Binding a photolyase/cryptochrome alpha/beta domain

A site built from helices, strands and loops poses several chemical problems at once. Its nonpolar side chains need partners of matching shape, its exposed backbone needs hydrogen bonds, and its charges need water or a counterion. The target here, a photolyase/cryptochrome alpha/beta domain-containing protein from Protostomia, offered such a surface to a 93-residue minibinder. All structures and outcomes described were computed, by predicting each complex and scoring its interface, and none was measured.

Target sequence: MSAGTITCRRNKKMTKRSIHWFRKGLRLHDNPALLAACENAVDVKPIFILDPWFASNARVGVNRWRFLLQTLQNLDQSLKKYNSRLHVVRGTPGEVFPELFKQWETTHLTFELDIEPYAKVRDAAVKALSEKSGVEVMTFVSNTLYDTEK

Starting binder: QGGVVIFTIEELARILDLVEEVLRRYDDPDALDDLMEEMAEAFIDEFGSAEKLREFVELALESAAENGLKDFFKALLDAVDEVARRRRRRRRR

A model of the two together, with the target as the first chain:
């Protein structure tokens, strides 16, 4: 799917613009949520969120920052092969998504499901604010966890 | 401010390079403030954004597990803020 943008004017009903939210699955292959983001989209913005809760919940030294950066660099290089790039966004999902939806004229948000209790609460809040903004949320399980989450 | 801060990977790599360099030279406290300010100036000159540097250092401070590292990031944040303030004054003269 082309990453191009129609610049003459916006028609929200005819134009799909996706955000794919990377969390734990920092890979392009075997990623149904990413495929859904790309399907019929004129624009796909892959993001990773630098959330203070994530950082403060894990003891973080400079070596842990370097490790995270190396992982994100690998993902970014993979995205560049498809004429894309990773957007690393500072903030919490609740602060970030309303601004990104406006800035990027987003119609769809995709991410892989996370079964941790804190993630379920966070993701439910993100779904609610997305619906309020008219953004369709599409979520997928990983293949290895598919049967256990039904 | 009216938007979210978005980094490129290149910007993050540069910020982390700066942090690691300051940490490597941390054993010389008499020169540390000058080094921190020098490196903050260099970043802002290269990327045009004190805000991006400040946001990363603030996150690193919030996530630091030990007092020594917290003290380090507090000092670095102060240096970033001092450089930003100094640059605003230069524009107003």
């Amino acid at each position: 799917m082309s990453a191009g943008t129609i610049t003459c004017r916006r028609n929200k009903k005819m134009t799909k613009r996706s955000i794919h939210w990377f969390r734990k699955g920092l890979r392009l292959h075997d990623n149904p949520a990413l495929l859904a983001a790309c399907e019929n989209a004129v624009d796909v913005k892959p993001i990773f969120i630098l959330d203070p809760w994530f950082a403060s919940n894990a003891r973080v030294g400079v070596n842990r920052w370097r490790f995270l950066l190396q992982t994100l660099q690998n993902l970014d290089q993979s995205l560049k092969k498809y004429n894309s790039r990773l957007h690393v966004v500072r903030g919490t999902p609740g602060e970030v998504f309303p601004e990104l939806f406006k800035q990027w004229e987003t119609t769809h948000l995709t991410f892989e499901l996370d079964i941790e209790p804190y993630a379920k609460v966070r993701d439910a809040a993100v779904k609610a604010l997305s619906e309020k903004s008219g953004v369709e949320v599409m979520t997928f399980v990983s293949n290895t966890l598919y049967d256990t989450e039904k | 401010q009216g938007g979210v801060v978005i980094f490129t990977i290149e910007e993050l790599a540069r910020i982390l390079d700066l942090v690691e360099e300051v940490l490597r030279r941390y054993d010389d406290p008499d020169a540390l403030d000058d080094l921190m300010e020098e490196m903050a100036e260099a970043f802002i000159d290269e990327f045009g954004s004190a805000e991006k540097l400040r946001e990363f250092v603030e996150l690193a401070l919030e996530s630091a597990a030990e007092n020594g590292l917290k003290d380090f990031f507090k000092a670095l944040l102060d240096a970033v803020d001092e450089v930003a303030r100094r640059r605003r004054r230069r524009r107003r003269r």

At the start, the binder's N-terminal loop lay along a target strand. Its first helix crossed target V62, W65, R66 and L69, while its third helix reached target L50, A55 and R90. Each trial mutated the incumbent, the best binder so far, and was compared with it.

The first trial was L16I/A60F. In the binder's first helix, L16 had packed against target W65, R66 and L69; in the third, A60 had only grazed W65. The pair scored below the incumbent. I16 kept the same partners and F60 reached target V62 and W65, but binder I9 lost target L69 and binder L59 lost target A55. The new shapes may have unsettled neighboring packing.

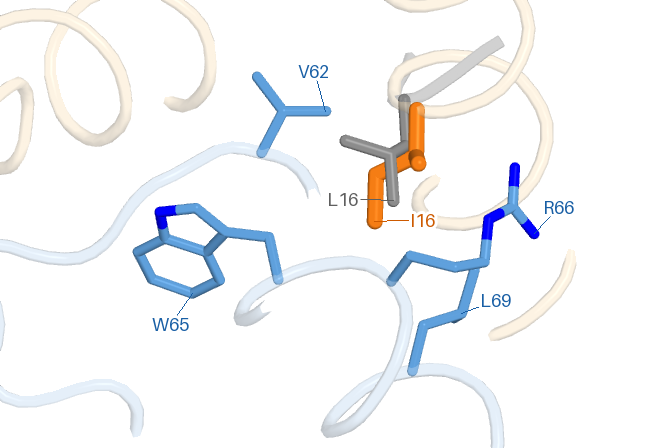
L16I beside target V62, W65, R66 and L69, with the old side chain gray, the new one orange and target residues blue. Each close-up shows one of several predicted models, with close polar atoms joined by dashes; the text follows the consensus of the predictions, so the two can differ.

V4Y/I6L/L16Y changed L16 again, along with two loop residues: V4, which lay against target V89, V96 and E99, and I6, against target H87, V89 and W104. This was predicted to be strongly deleterious. None of the new residues could be placed reliably. Two tyrosines may have been too bulky for these aliphatic sites, though no mutation was tested separately.

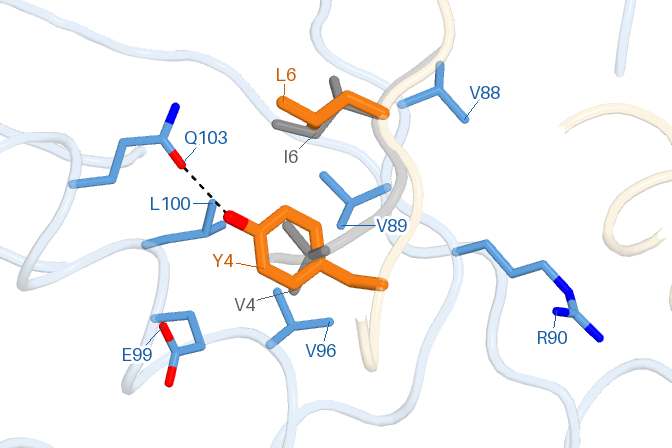
V4Y and I6L near target V88, V89, R90, V96 and E99.

F7G removed a loop side chain that touched target L50, from a residue whose backbone hydrogen-bonded to target V88. The variant scored far below the incumbent, with no dependable binding geometry. Glycine probably both sacrificed the ring's packing and loosened the paired backbone.

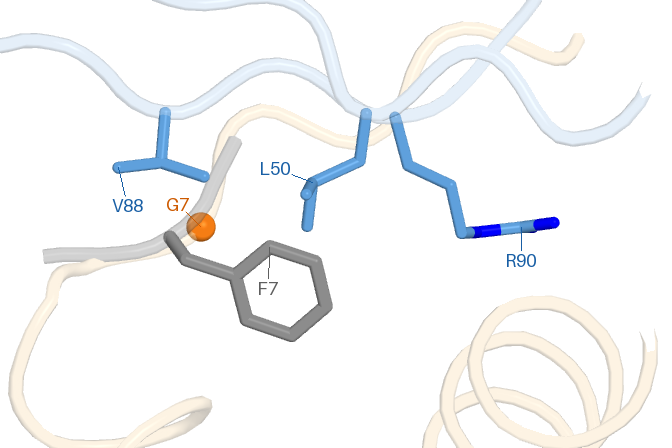
F7G with target L50, V88 and R90.

In E10R/S63R, arginines replaced E10, which formed a salt bridge with target K80 near the like-charged D76, and S63, which rested on target A55 and V60. The predicted effect was severely deleterious, and the binder's placement became uncertain. Repulsion from K80 or crowding at position 63 could have been responsible.

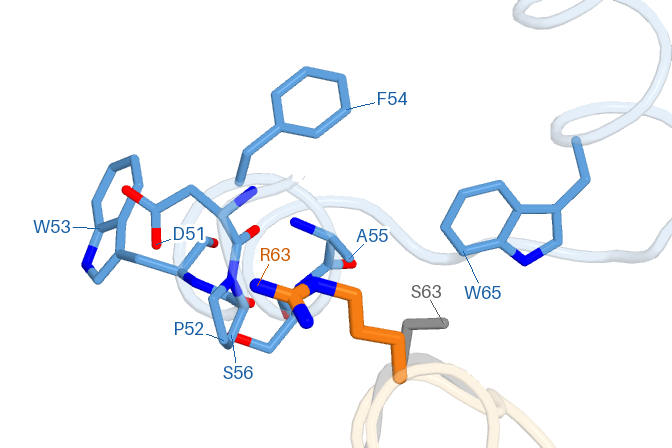
S63R, laid onto the incumbent's pose, with target P52, A55, S56 and W65.

T8I/S63P combined another change at S63 with one at loop residue T8, which just brushed target R85. It scored below the incumbent. Yet I8 packed on R85, P63 added target S56 to its partners, and binder E10 gained a salt bridge to R85. These contacts did not explain the decline, although proline may have strained the helix.

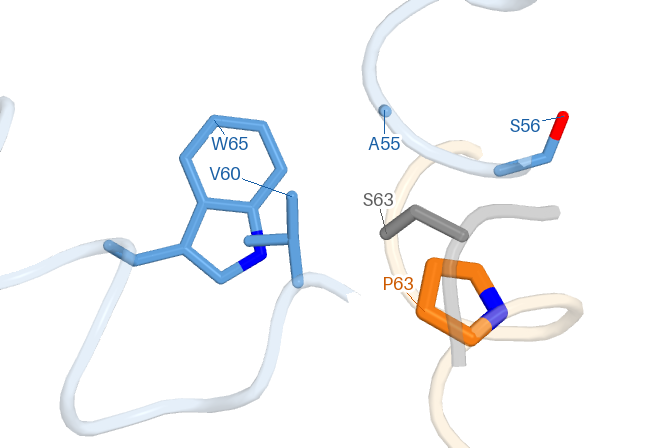
S63P among target A55, S56, V60 and W65.

V5Q/E58A altered two neighbors of target R90: V5 shared a backbone hydrogen bond with it, and E58, in the third helix, scarcely reached it. The result fell far below the incumbent, and the model gave no trustworthy arrangement. Losing a beta-branched residue, which favors extended backbone, may have mattered, as may losing a negative charge near arginine.

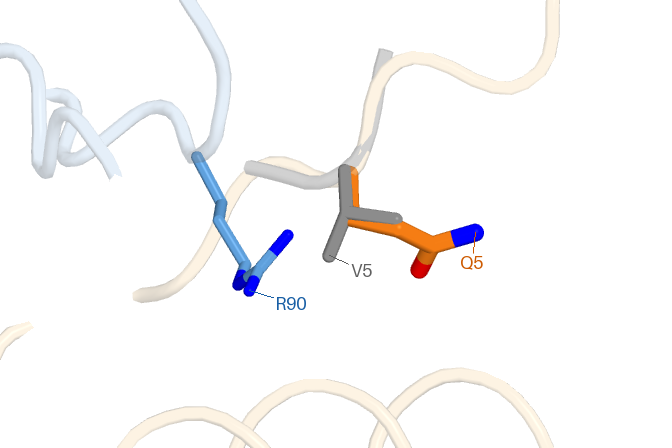
V5Q next to target R90.

V4I/V5A/L59T changed the same pair of loop valines examined earlier, along with L59, which packed against target L50, A55, W65 and R90. It was predicted to be highly deleterious, leaving the docking unresolved. Threonine would plausibly underfill the leucine's site, but the loop mutations could equally have contributed.

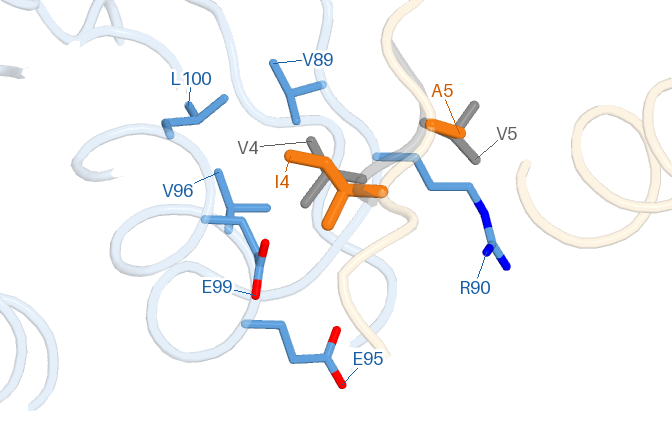
V4I and V5A near target V89, R90, V96 and E99.

V5T/E62M again involved R90 of the target, which bonded to the backbone of V5 and formed a salt bridge with E62 in the third helix. This pair scored above the incumbent and replaced it. T5 kept the backbone bond, M62 packed on target P52 and S56, and binder E58 took up a salt bridge with R90. Binder S63 also gained a backbone bond to target V60. Threonine probably preserved valine's strand preference while methionine added nonpolar contact, though their shares were not separated.

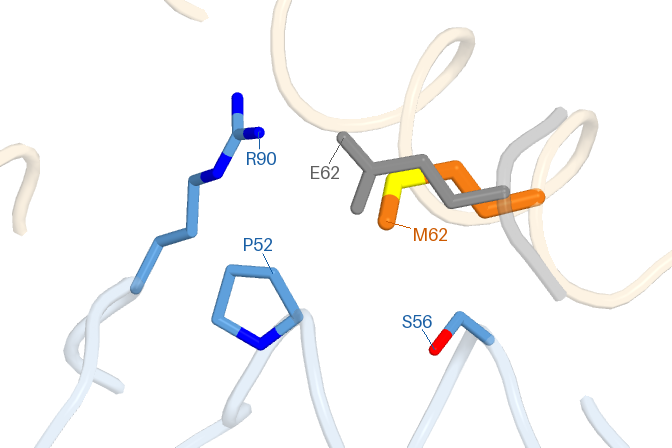
E62M with target P52, S56 and R90.

Next came L12R/L59A/S63P. Binder L12, in the first helix, had touched target V88, and L59 had contacted target L50, P52, W65 and R90. S63 had packed on target A55 and hydrogen-bonded to V60 and W65. The combination scored far below the incumbent and had no well-defined pose. A buried charge, a cavity and the loss of serine's hydroxyl were all plausible costs.

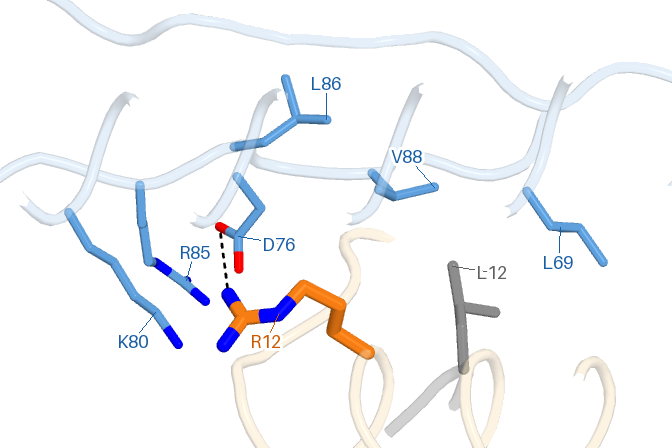
L12R near target L69, D76, L86 and V88.

A13Q lengthened a first-helix residue that lay only lightly against target R66, L69 and Q73. It was predicted to be neutral, and the incumbent stayed. Q13 packed on L69 and Q73 and hydrogen-bonded to the latter, while binder V19 lost touch with target V62. The new bond may merely have repaid the cost of stripping water from the amide.

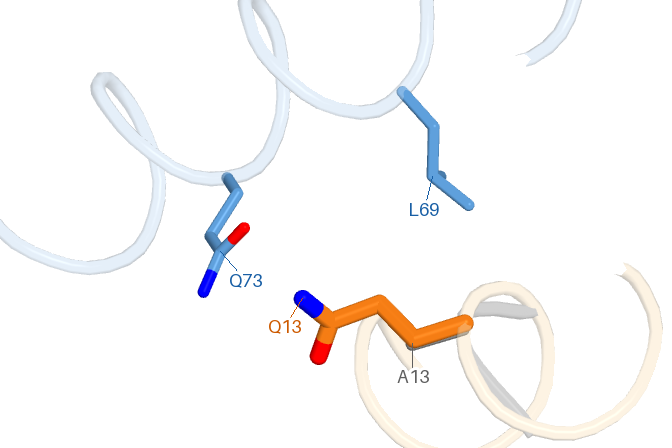
A13Q beside target L69 and Q73.

A65P changed the loop after the third helix, where alanine packed on target R59 and bonded to it through the backbone. It scored far below the incumbent, and no convincing pose emerged. Proline has no amide hydrogen and restricts the backbone, so it may have disrupted this particular loop arrangement.

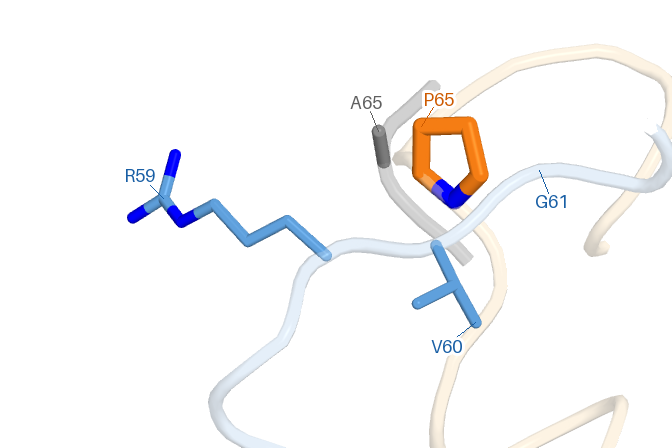
A65P near target R59, V60 and G61.

A60H/A65P paired that loop mutation with a replacement for A60, still in marginal contact with target W65. This too was predicted to be strongly deleterious. H60 packed on W65, but P65 found no stable partner and binder L59 lost target R90. Histidine evidently did not compensate for the altered loop.

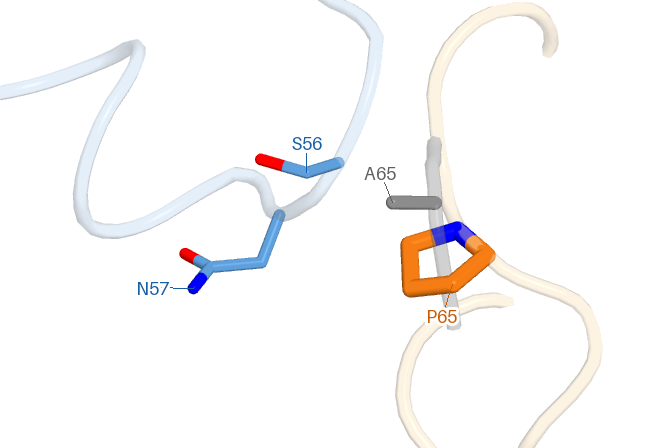
A65P near target S56 and N57, with the old binder laid onto the new pose.

A13L returned to the alanine at the edge of target R66, L69 and Q73. The mutation was predicted to be beneficial, and this variant became the incumbent. L13 packed on L69 and Q73, and binder V19 again lost target V62. Since glutamine had reached the same partners without benefit, nonpolar bulk was the likely advantage.

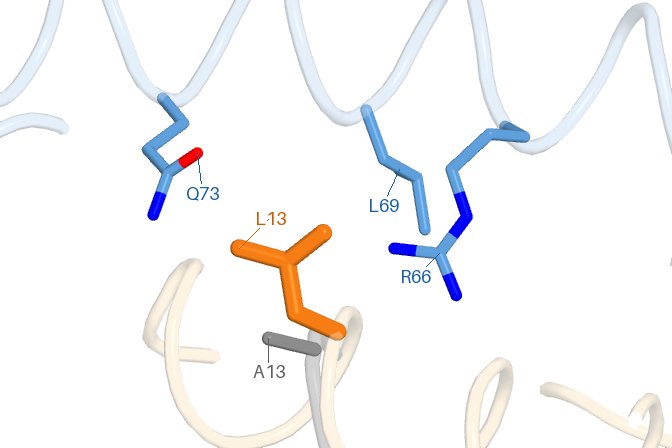
A13L with target R66, L69 and Q73.

F7W/A65P/L69E touched three regions of the binder. F7 had packed on target V88 and paired with its backbone, A65 had rested on target R59, and binder L69, in the fourth helix, had skimmed target V60, G61 and V62. Scoring above the incumbent, all three were carried forward. W7 kept the backbone bond and covered target L50, V88 and R90. P65 settled on target G61, while E69 packed on G61 and V62 and hydrogen-bonded to the V62 backbone. Binder E55 regained a salt bridge with R90. The larger ring and the new bond may have offset or accommodated the proline, but no single mutation could be credited.

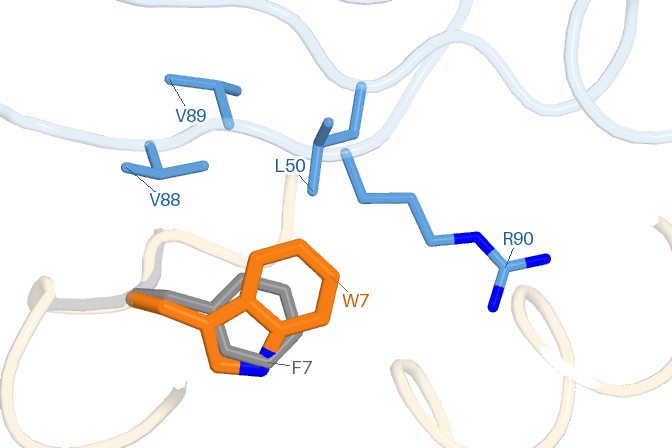
F7W among target L50, V88, V89 and R90.

T8V/F56L/M62I replaced T8, now against target R85, and two third-helix residues: F56, against target W65, and M62, against target P52 and S56. It scored far below the incumbent. V8 still touched R85 and I62 shifted to target A55 and S56, but L56 made no consistent contact. Lost aromatic packing on W65 was a likely cause, perhaps compounded by the loss of P52.

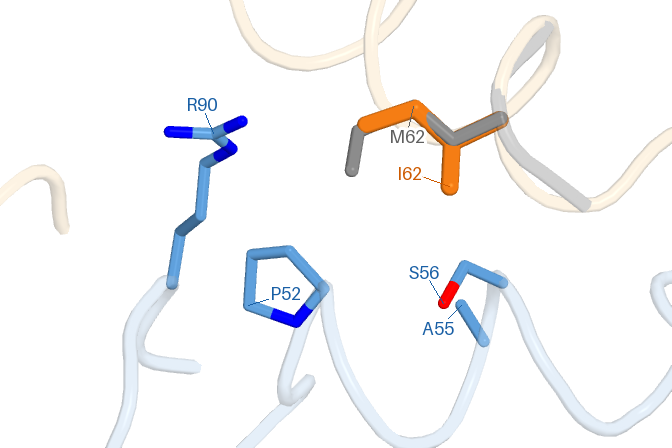
M62I with target P52, A55, S56 and R90.

E20I/E55L/A60L exchanged two acids and an alanine for larger or less polar aliphatic residues. E20 had packed on target V62 and formed a salt bridge with R66, E55 had held target R90 through a salt bridge, a backbone bond and packing, and A60 had grazed target W65. The set was predicted to be neutral and was not kept. I20 packed on V62 and R66, L55 on R90, and L60 on W65. Binder F56 gained target L69, while binder S63 and E69 lost some packing. Nonpolar gains apparently balanced the losses.

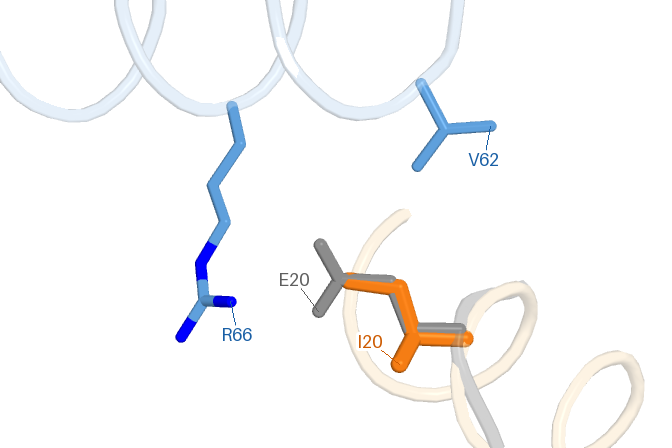
E20I beside target V62 and R66.

The best design overall carried V5T/F7W/A13L/E62M/A65P/L69E. It scored far above the starting binder, with a confidently predicted interface.

Final binder: QGGVTIWTIEELLRILDLVEEVLRRYDDPDALDDLMEEMAEAFIDEFGSAEKLREFVELALMSAPENGEKDFFKALLDAVDEVARRRRRRRRR

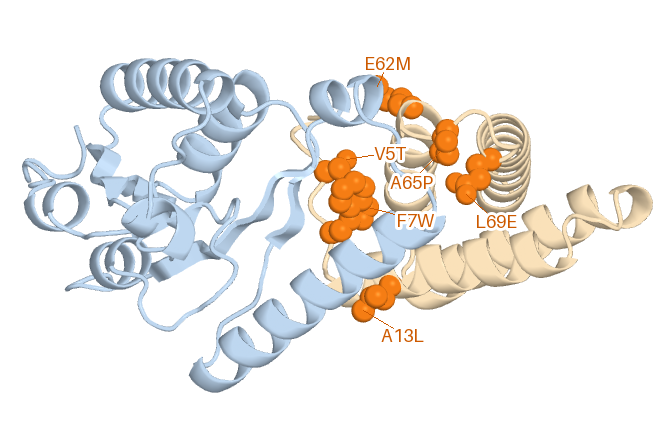
The whole final complex, with the target pale blue, the binder pale orange and the side chains changed from the start as orange spheres.

The predictions favored a binder that paired its backbone with target V88 and R90, with a beta-branched residue at position 5 and a large aromatic at 7, flanked by aliphatic residues at 4 and 6. Around target W65 and L69, they favored leucine at binder positions 12, 13, 16 and 59 and phenylalanine at 56, although only position 13 was tested alone. Methionine at 62 suited target P52 and S56, while serine at 63 and glutamate at 69 supplied hydrogen bonds to target V60 and V62. Acidic binder residues met target R66, K80 and R90, though those at 20, 55 and 62 proved replaceable in combinations.

The predictions disfavored glycine at binder position 7 and combinations that shrank 56 or 59, placed arginine at 10, 12 or 63, or put proline at 63. Proline at 65 was favored only in the variant that also carried W7 and E69.